# Antibody Fv variants against an Asticcacaulis AMP-dependent synthetase/ligase domain-containing protein

Target sequence: MTIVERLNTAIAQAMQSQQVISQFDLTTADYNELRRLAAIGDLTAAGFDTAHVTFRGYPLHHNVVIGTSMAVTSRGAIFLWNALTEKTTPSGGGLRNSRA

Starting Fv: VH: DVQLQESGPSLVKPSQTLSLTCSVTGDSKNKNLWSWIRKFPGNRLEYMGYVIGGDFTLYNPSLKSRISITRDTSKNQYYLDLNSVTTEDTATYYCANNDKDYWGQGTLVTVSA VL: DIVLTQSPATLSVTPGNSVSLSCRASQSIGESLHWYQQKSHESPRLLIKAASILVSGIPSRFSGSGSGTDFTLSINSVETEDFGMYFCQQSKRFQVTFGGGTKLEIK

A model of the two together, with the target as the first chain:
């Protein structure tokens, strides 16, 4: 999925679950791809406001420490998974919380 | 603007739990990701982990069995607990909000018998 | 594990001269390389994001370049306030790692 598709999917998921998105935290790779799409005039990036650094009105933050882009919400995070299988792992690597 | 300040003991004995508090003052709205980083003697930096929003945490695997990062939103405080410390855990500990590059001043913790 | 090797360990420079600091990654990290400054008795400060993006408020004499495994931080016309430690940091993988640092000192 493209970064734009993943952003829009997260917005839709937040609306469906009645979560409020406060901001997007993007990895370097995702942030650079969004900037690249905007720079070449790709219409799929029309929601990205480069002057205010927002996507569809939500602040975008380039986060230099995270491994997966996310929508930060009042309940935690909605992760911008690149594939459906990435969100099914119950435990393991660095993207899993220890409890909660 | 946001200000962060670390607090806790400056001396901890081996095998004990190191417990630190990060107190956040100012406008922390839209700042939901809070990190702990430490700097060892000799200037080596290590990223320890973070907490976001609804208690999601992510820890450096080298610390996973010993580390806990938690929060108390009513006090706007974030906590680091590091179990079973050794002298190798002697370091300056920082809390941070990394997407806005806000860091605490750092607190030196010495682990010594 | 991604190891970042910074060189030189210490760099002595006369104010007004230009310098370049090197960071090499043990495997390709694309542009996911960031630069920090830490002066004595201060917290680290982010200078450069994504190899080359200057952080707002950082003087334009700082610049960054590179991608993949080889990265450079350049300071054009070093000022006395620039002396201190410089660290690179990668975010390609979750286990964020830092380089060992370069000390920039007055010649």
């Amino acid at each position: 999925m493209t970064i734009v598709e993943r952003l829009n999917t997260a917005i839709a998921q937040a609306m469906q679950s009645q979560q409020v998105i406060s901001q997007f935290d993007l990895t370097t790779a995702d942030y650079n791809e969004l900037r690249r799409l905007a720079a070449i005039g790709d219409l799929t990036a029309a929601g990205f406001d480069t002057a205010h650094v927002t996507f569809r009105g939500y602040p975008l933050h380039h986060n230099v420490v995270i491994g997966t882009s996310m929508a930060v919400t009042s309940r935690g995070a909605i992760f911008l998974w690149n594939a459906l299988t990435e969100k099914t792992t119950p435990s393991g690597g660095g993207l899993r919380n220890s409890r909660a | 603007d946001v200000q962060l300040q670390e607090s806790g003991p400056s001396l901890v004995k081996p095998s004990q739990t190191l417990s630190l508090t990060c107190s956040v003052t100012g406008d922390s709205k839209n700042k939901n990701l809070w990190s702990w980083i430490r700097k060892f003697p000799g200037n080596r930096l290590e990223y320890m982990g973070y907490v976001i929003g609804g208690d999601f945490t992510l820890y450096n695997p080298s610390l996973k069995s010993r580390i806990s990062i938690t929060r108390d939103t009513s006090k706007n405080q974030y906590y680091l607990d590091l179990n079973s410390v050794t002298t190798e855990d002697t370091a300056t500990y920082y809390c941070a909000n990394n997407d806005k590059d806000y860091w605490g001043q750092g607190t030196l913790v010495t682990v010594s018998a | 594990d991604i190891v970042l090797t910074q060189s030189p360990a210490t760099l002595s420079v006369t104010p007004g001269n230009s310098v370049s600091l090197s960071c090499r990654a043990s495997q390709s990290i694309g542009e996911s390389l960031h630069w920090y400054q830490q002066k004595s008795h201060e917290s680290p400060r982010l200078l450069i994001k994504a190899a080359s993006i200057l952080v707002s408020g950082i003087p334009s004499r700082f610049s960054g370049s590179g991608s993949g495994t080889d990265f450079t931080l350049s300071i054009n016309s070093v000022e006395t306030e620039d002396f201190g430690m410089y660290f690179c940091q990668q975010s390609k993988r979750f286990q964020v790692t830092f380089g060992g640092g370069t000390k920039l000192e007055i010649k």

The target, possibly a single domain of the Asticcacaulis protein, presents a site made largely of strands and loops. Both antibody chains gather around its Val64–Ile66 loop, while the heavy chain also reaches Gln23, His61, Met70, Val72 and Phe79. Binder residues are marked HC (heavy chain) or LC (light chain), and unmarked residues belong to the target. Numbering is sequential along each chain. All structures are predicted, and every binding outcome is computed from their interfaces rather than measured. Each mutant is built on and compared with the incumbent, the best design so far.

1. HC lysine 31 changes to alanine, HC glycine 54 to arginine and HC phenylalanine 56 to threonine. The lysine has no stable contact, the glycine grazes Arg75 and Gly76, and the phenylalanine rests on Phe79. The mutant ranks better and becomes the incumbent. HC Thr56 meets both Gly76 and Phe79, and HC Ile52 gains Gly76, while the other new residues touch little. A smaller residue at HC 56 may let CDR-H2 settle closer.

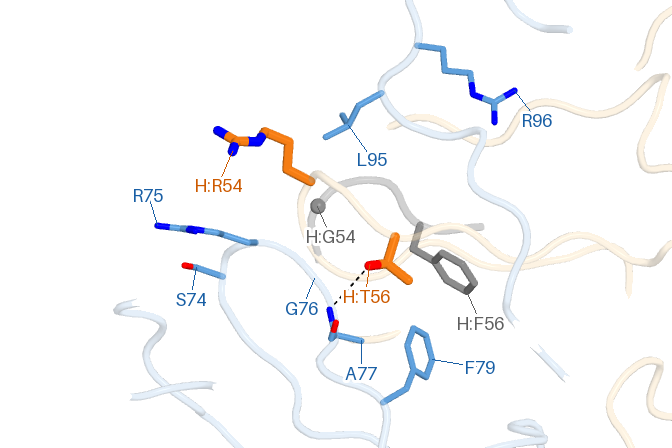
HC phenylalanine 56 to threonine and HC glycine 54 to arginine near Arg75, Gly76 and Phe79, with old side chains gray, new ones orange and target residues blue. Each close-up shows one of several predicted models, with close polar atoms joined by dashes; the description keeps to bonds found in a majority of the models.

2. HC aspartate 99, which brushes His61 and Asn63, becomes threonine, and LC phenylalanine 94, which brushes Gly67, becomes asparagine. Predicted binding is improved, and both are kept. In a shifted pose, HC Thr99 lies against His61 with a backbone hydrogen bond, and LC Asn94 hydrogen-bonds to Gly67 and Thr68. These bonds, or the removal of a negative charge near Asp25, could account for the gain.

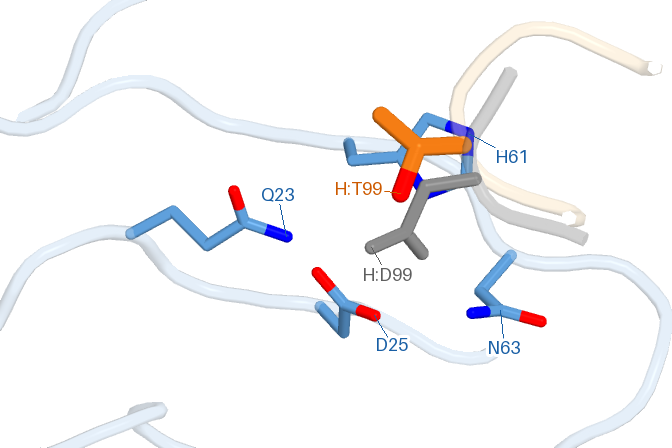
HC aspartate 99 to threonine, with Asp25, His61 and Asn63.

3. HC asparagine 30 changes to arginine, HC tyrosine 59 to glutamine and LC serine 32 to tryptophan. The first two graze Gln23 and Gly93, respectively, and the serine contacts Thr28. This combination ranks worse. LC Trp32 spreads over Thr27–Ala29, but the binder moves and the heavy chain loses contacts with Pro90, Ser91 and Gly94. The bulky indole may displace the Fv.

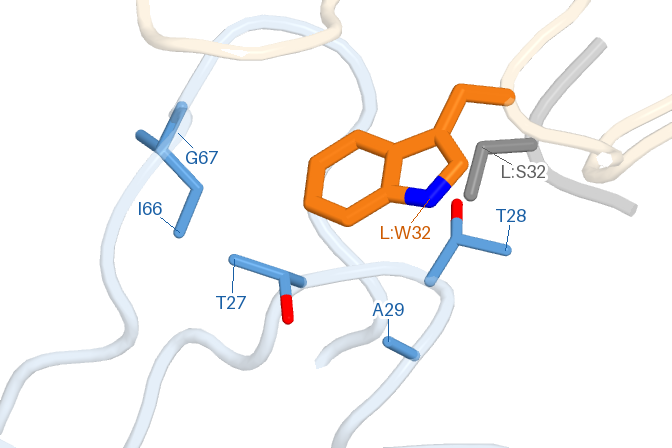
LC serine 32 to tryptophan, with Thr27, Thr28 and Ala29.

4. HC asparagine 30, at the edge of Gln23, becomes threonine, and HC tyrosine 50, lightly touching Ile66 and Met70, becomes arginine. The pair is predicted to be neutral and is not kept. HC Arg50 bonds to the Val65 backbone, but contacts lost at Pro90, Thr28 and His62 may cancel the gains.

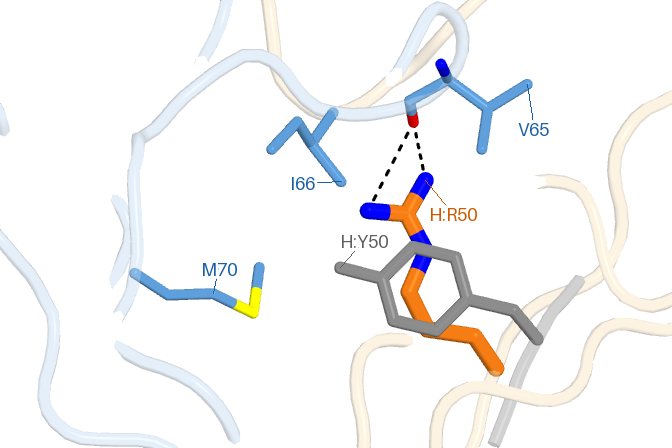
HC tyrosine 50 to arginine, with Val65, Ile66 and Met70.

5. HC asparagine 32 changes to glycine and HC threonine 57 to serine. The asparagine sits against Val72, and the threonine hydrogen-bonds to Ser91 and Gly93. Predicted binding is essentially unchanged, so the incumbent stays. Those contacts fade as the pose shifts, but new backbone bonds from CDR-H2 to Ser74 and Arg75 plausibly compensate.

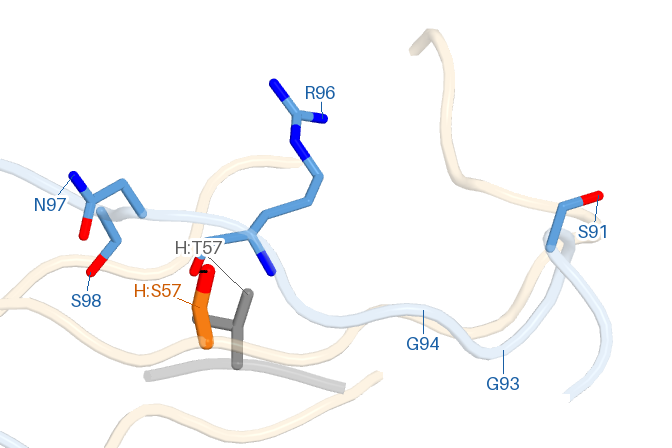
HC threonine 57 to serine, with Ser91, Gly93 and Gly94.

6. HC asparagine 32, against Val72, and HC lysine 100, just reaching His61, both become tyrosine. The mutant comes out far behind in the prediction. HC Tyr32 bonds to Asp25 and HC Tyr100 covers Val64 and Val65, yet LC Ser91 loses its bond to Ile66, and contacts with Pro90 and Gly94 disappear. The added rings may crowd an already occupied interface.

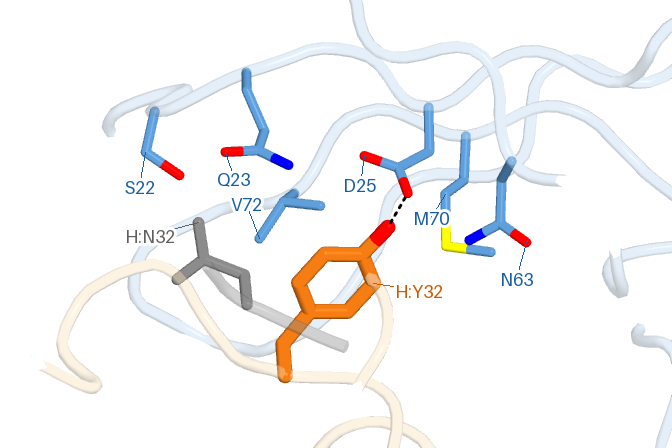
HC asparagine 32 to tyrosine, with Gln23, Asp25 and Val72.

7. HC tyrosine 50, skimming Ile66 and Met70, becomes asparagine, and LC serine 32, on Thr28, becomes arginine. Predicted binding is greatly reduced. HC Asn50 finds no lasting partner, LC Arg32 still contacts Thr28, and the altered pose loses bonds to Ser91 and Ile66. Either the missing ring or the long, positive side chain could be responsible.

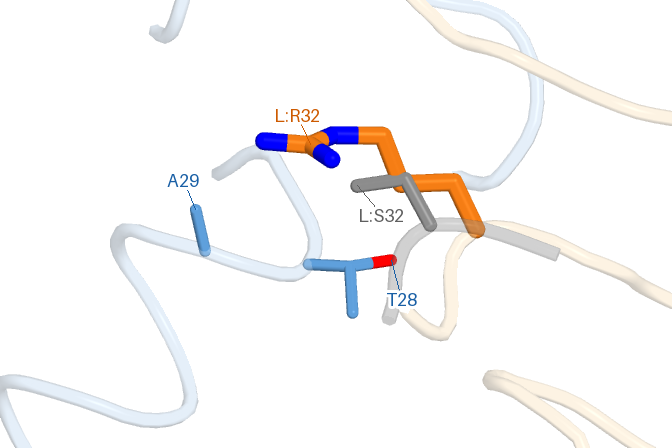
LC serine 32 to arginine, with Thr28 and Ala29.

8. HC threonine 57, bonded to Ser91 and Gly93, changes to aspartate, and LC serine 32, on Thr28, to glutamine. Together they are predicted to be deleterious. LC Gln32 retains Thr28, while HC Asp57 leaves the target as the binder shifts. Mutant 5 tolerates losing the same bonds, so the added charge or the longer glutamine may matter more.

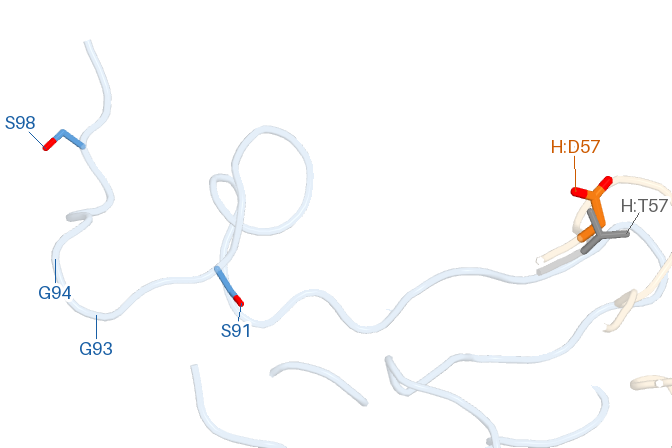
HC threonine 57 to aspartate, with Ser91, Gly93 and Gly94.

9. HC isoleucine 52, which contacts Met70, becomes valine, and LC serine 32, on Thr28, becomes aspartate. The mutant comes out ahead in the prediction and replaces the incumbent. HC Val52 nestles among Met70, Val72, Gly76 and Ala77, and LC Asp32 hydrogen-bonds to Thr28. In the new pose, HC Leu33 reaches Met70, and HC Arg54 and HC Asp55 pair backbone to backbone with Ser74 and Arg75. Trimming one carbon may seat the loop more snugly, though neither change is tested alone.

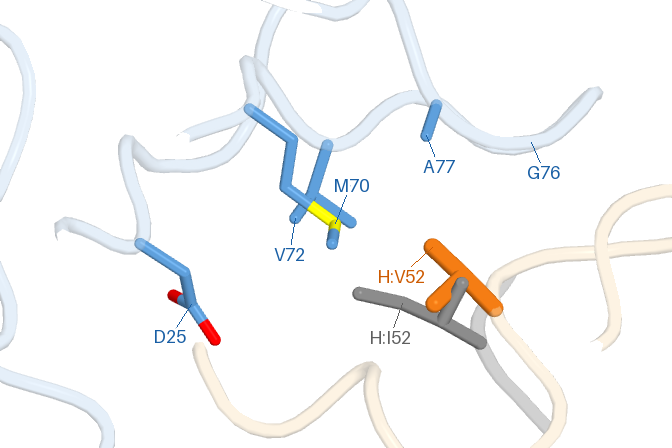
HC isoleucine 52 to valine, with Met70, Val72, Gly76 and Ala77.

10. LC glutamine 95, which has no persistent target contact, changes to arginine. The mutant ranks about the same and is set aside. The arginine also stays clear of the target, which probably explains the indifference.

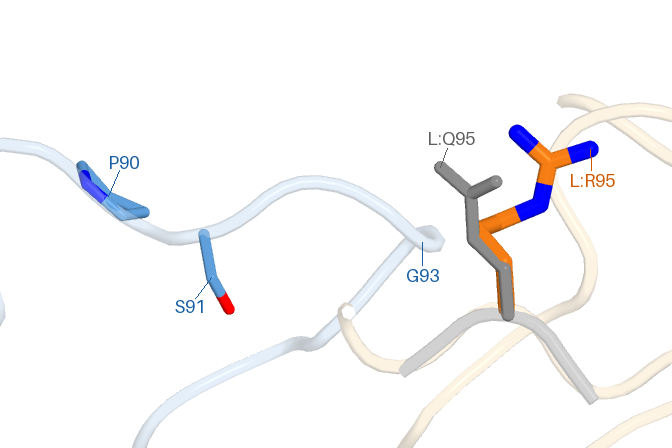
LC glutamine 95 to arginine, with Pro90, Ser91 and Gly93.

11. HC lysine 29 changes to asparagine, LC aspartate 32 to tryptophan and LC histidine 34 to phenylalanine. The originals respectively graze Ser22, bond to Thr28 and lean on Val64. The set is predicted to be strongly deleterious. LC Phe34 keeps Val64, but HC Asn29 touches nothing consistently, LC Trp32 covers Thr28 and Ala29 without the hydrogen bond, and LC Glu31 loses its bond to target Asn32. Aromatic bulk appears a poor substitute for these polar contacts.

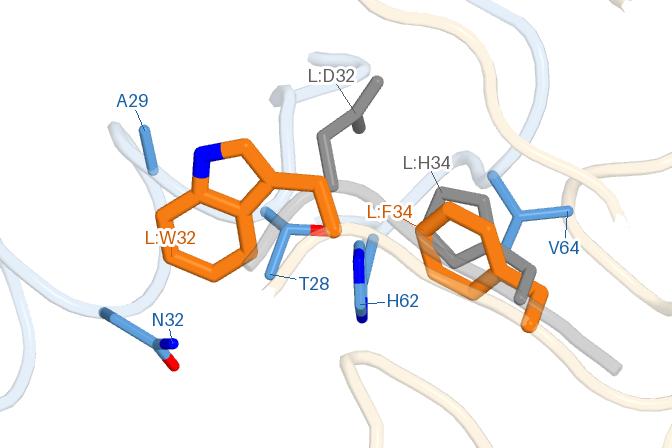
LC aspartate 32 to tryptophan and LC histidine 34 to phenylalanine, with target Thr28, Asn32 and Val64.

12. HC valine 52 reverts to isoleucine and HC threonine 56 becomes proline. The valine contacts Met70, Val72, Gly76 and Ala77; the threonine touches Gly76, Ala77 and Phe79 and bonds to the Ala77 backbone. The mutant ranks far worse. HC Ile52 keeps only Met70, HC Pro56 merely brushes Ser98, and the backbone pairing with Ser74 and Arg75 breaks. Proline, rigid and unable to donate a hydrogen bond, may help unseat the loop.

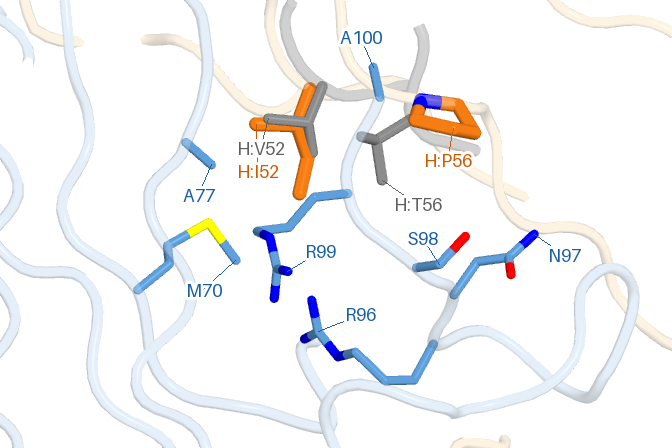
HC threonine 56 to proline and HC valine 52 to isoleucine, with Met70, Ala77 and Ser98, the old binder overlaid on the new pose.

13. HC valine 52 changes to isoleucine and HC threonine 56 to phenylalanine, replacing the same two residues that share Gly76 and Ala77. Predicted binding is sharply reduced. HC Ile52 touches only Met70 and HC Phe56 only Phe79, and the backbone pairing is again lost. Larger side chains probably hold CDR-H2 away from this surface.

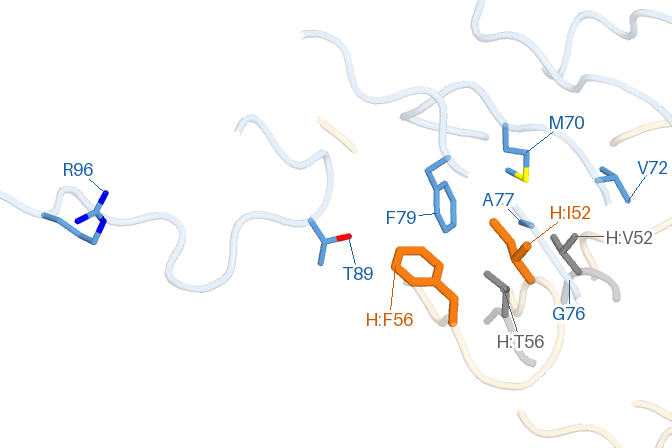
HC valine 52 to isoleucine and HC threonine 56 to phenylalanine, with Met70, Gly76 and Phe79.

14. HC leucine 33, on Met70, becomes isoleucine, and HC threonine 56, on Gly76, Ala77 and Phe79, becomes alanine. The prediction puts this mutant behind. HC Ile33 adds Asp25 and Val72, but HC Ala56 only skims Asn97 and Arg99, and light-chain bonds to Thr28 and Gly67 disappear. Small size alone seems insufficient at HC 56, where threonine also offers a hydroxyl and a branched shape.

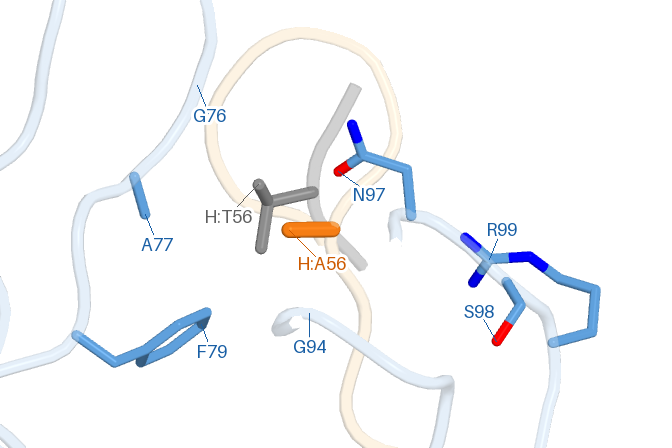
HC threonine 56 to alanine, with Gly76, Ala77 and Phe79.

15. HC threonine 99, which bonds to Asp25 and Asn63 and rests on His61, changes to tyrosine. The change is predicted to be neutral, and threonine stays. HC Tyr99 keeps His61 but makes neither bond, suggesting that the bonds are dispensable or that the ring compensates.

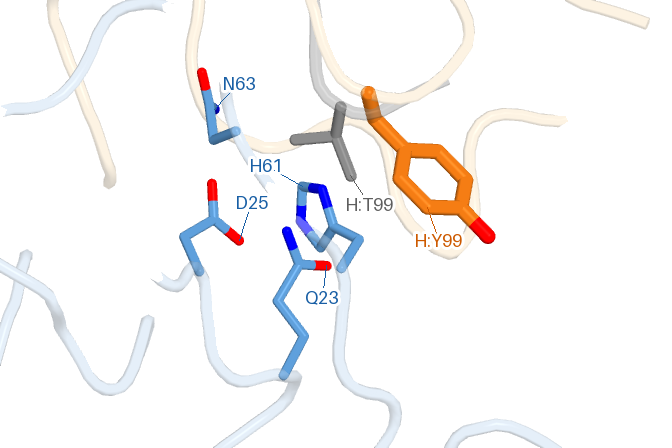
HC threonine 99 to tyrosine, with Asp25, His61 and Asn63.

16. HC valine 52, among Met70, Val72, Gly76 and Ala77, becomes glycine, and LC arginine 93, without a stable partner, becomes tyrosine. The mutant ranks worse. LC Tyr93 reaches Lys87, but HC Gly52 loses the target and CDR-H2 gives up its bonds to Ser74 and Arg75. The loop apparently needs a hydrophobic anchor here.

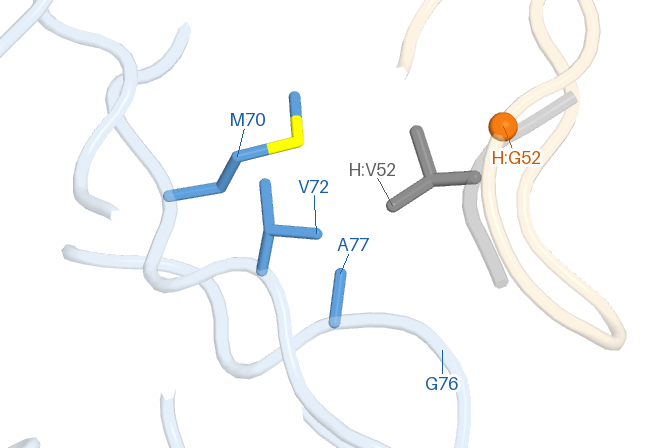
HC valine 52 to glycine, with Met70, Val72, Gly76 and Ala77.

17. HC asparagine 32, now only lightly touching Gln23 and Val72, changes to aspartate. Predicted binding is improved, and the change is kept. The pose adjusts, HC Asp32 and HC Lys100 both hydrogen-bond to Gln23, and HC Ala31 meets Ser74. The carboxylate accepts a hydrogen bond without adding bulk, and these gains seem to outweigh repulsion from nearby Asp25.

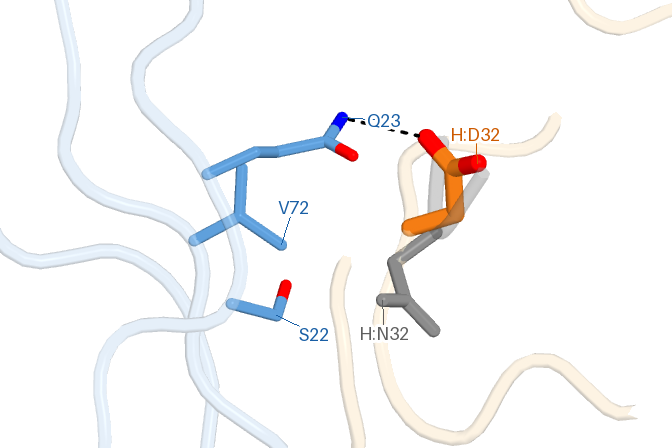
HC asparagine 32 to aspartate, with Ser22, Gln23 and Val72.

Mutant 17 is the best design overall: VH: DVQLQESGPSLVKPSQTLSLTCSVTGDSKNADLWSWIRKFPGNRLEYMGYVVGRDTTLYNPSLKSRISITRDTSKNQYYLDLNSVTTEDTATYYCANNTKDYWGQGTLVTVSA VL: DIVLTQSPATLSVTPGNSVSLSCRASQSIGEDLHWYQQKSHESPRLLIKAASILVSGIPSRFSGSGSGTDFTLSINSVETEDFGMYFCQQSKRNQVTFGGGTKLEIK

It ranks far better than the starting Fv, and its interface is predicted with confidence. It carries HC Ala31, HC Asp32, HC Val52, HC Arg54, HC Thr56, HC Thr99, LC Asp32 and LC Asn94. Only the benefit of HC Asp32 is isolated by a single change.

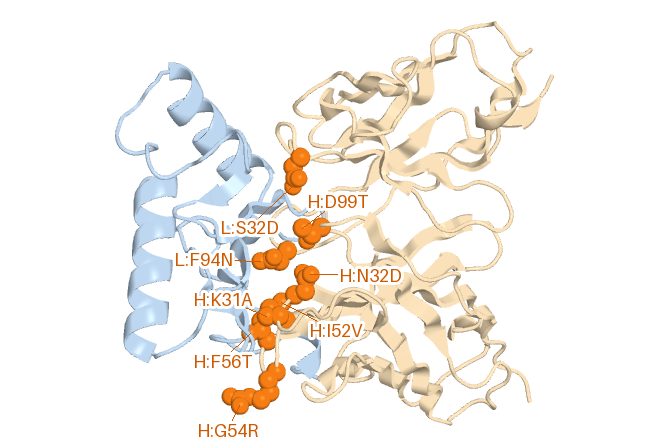
The final complex, with the target pale blue, the binder pale orange and side chains that differ from the start as orange spheres.

The predictions favor a compact CDR-H2 against the surface from Met70 to Phe79: a small branched hydrophobe at HC 52 and threonine at HC 56, with the intervening backbone paired to Ser74 and Arg75. They also favor short hydrogen-bonding side chains, namely aspartate at HC 32 for Gln23, aspartate at LC 32 for Thr28, and asparagine at LC 94 for Gly67 and Thr68. Against His61, HC 99 accepts either threonine or tyrosine. Val64 and Val65 remain held by HC Tyr47, HC Asn98, LC His34, LC Gln89 and LC Val96. Judging from combined changes, the predictions disfavor long or bulky residues at LC 32, paired tyrosines at HC 32 and HC 100, and residues at HC 52 or HC 56 that are larger, smaller or more rigid than valine and threonine.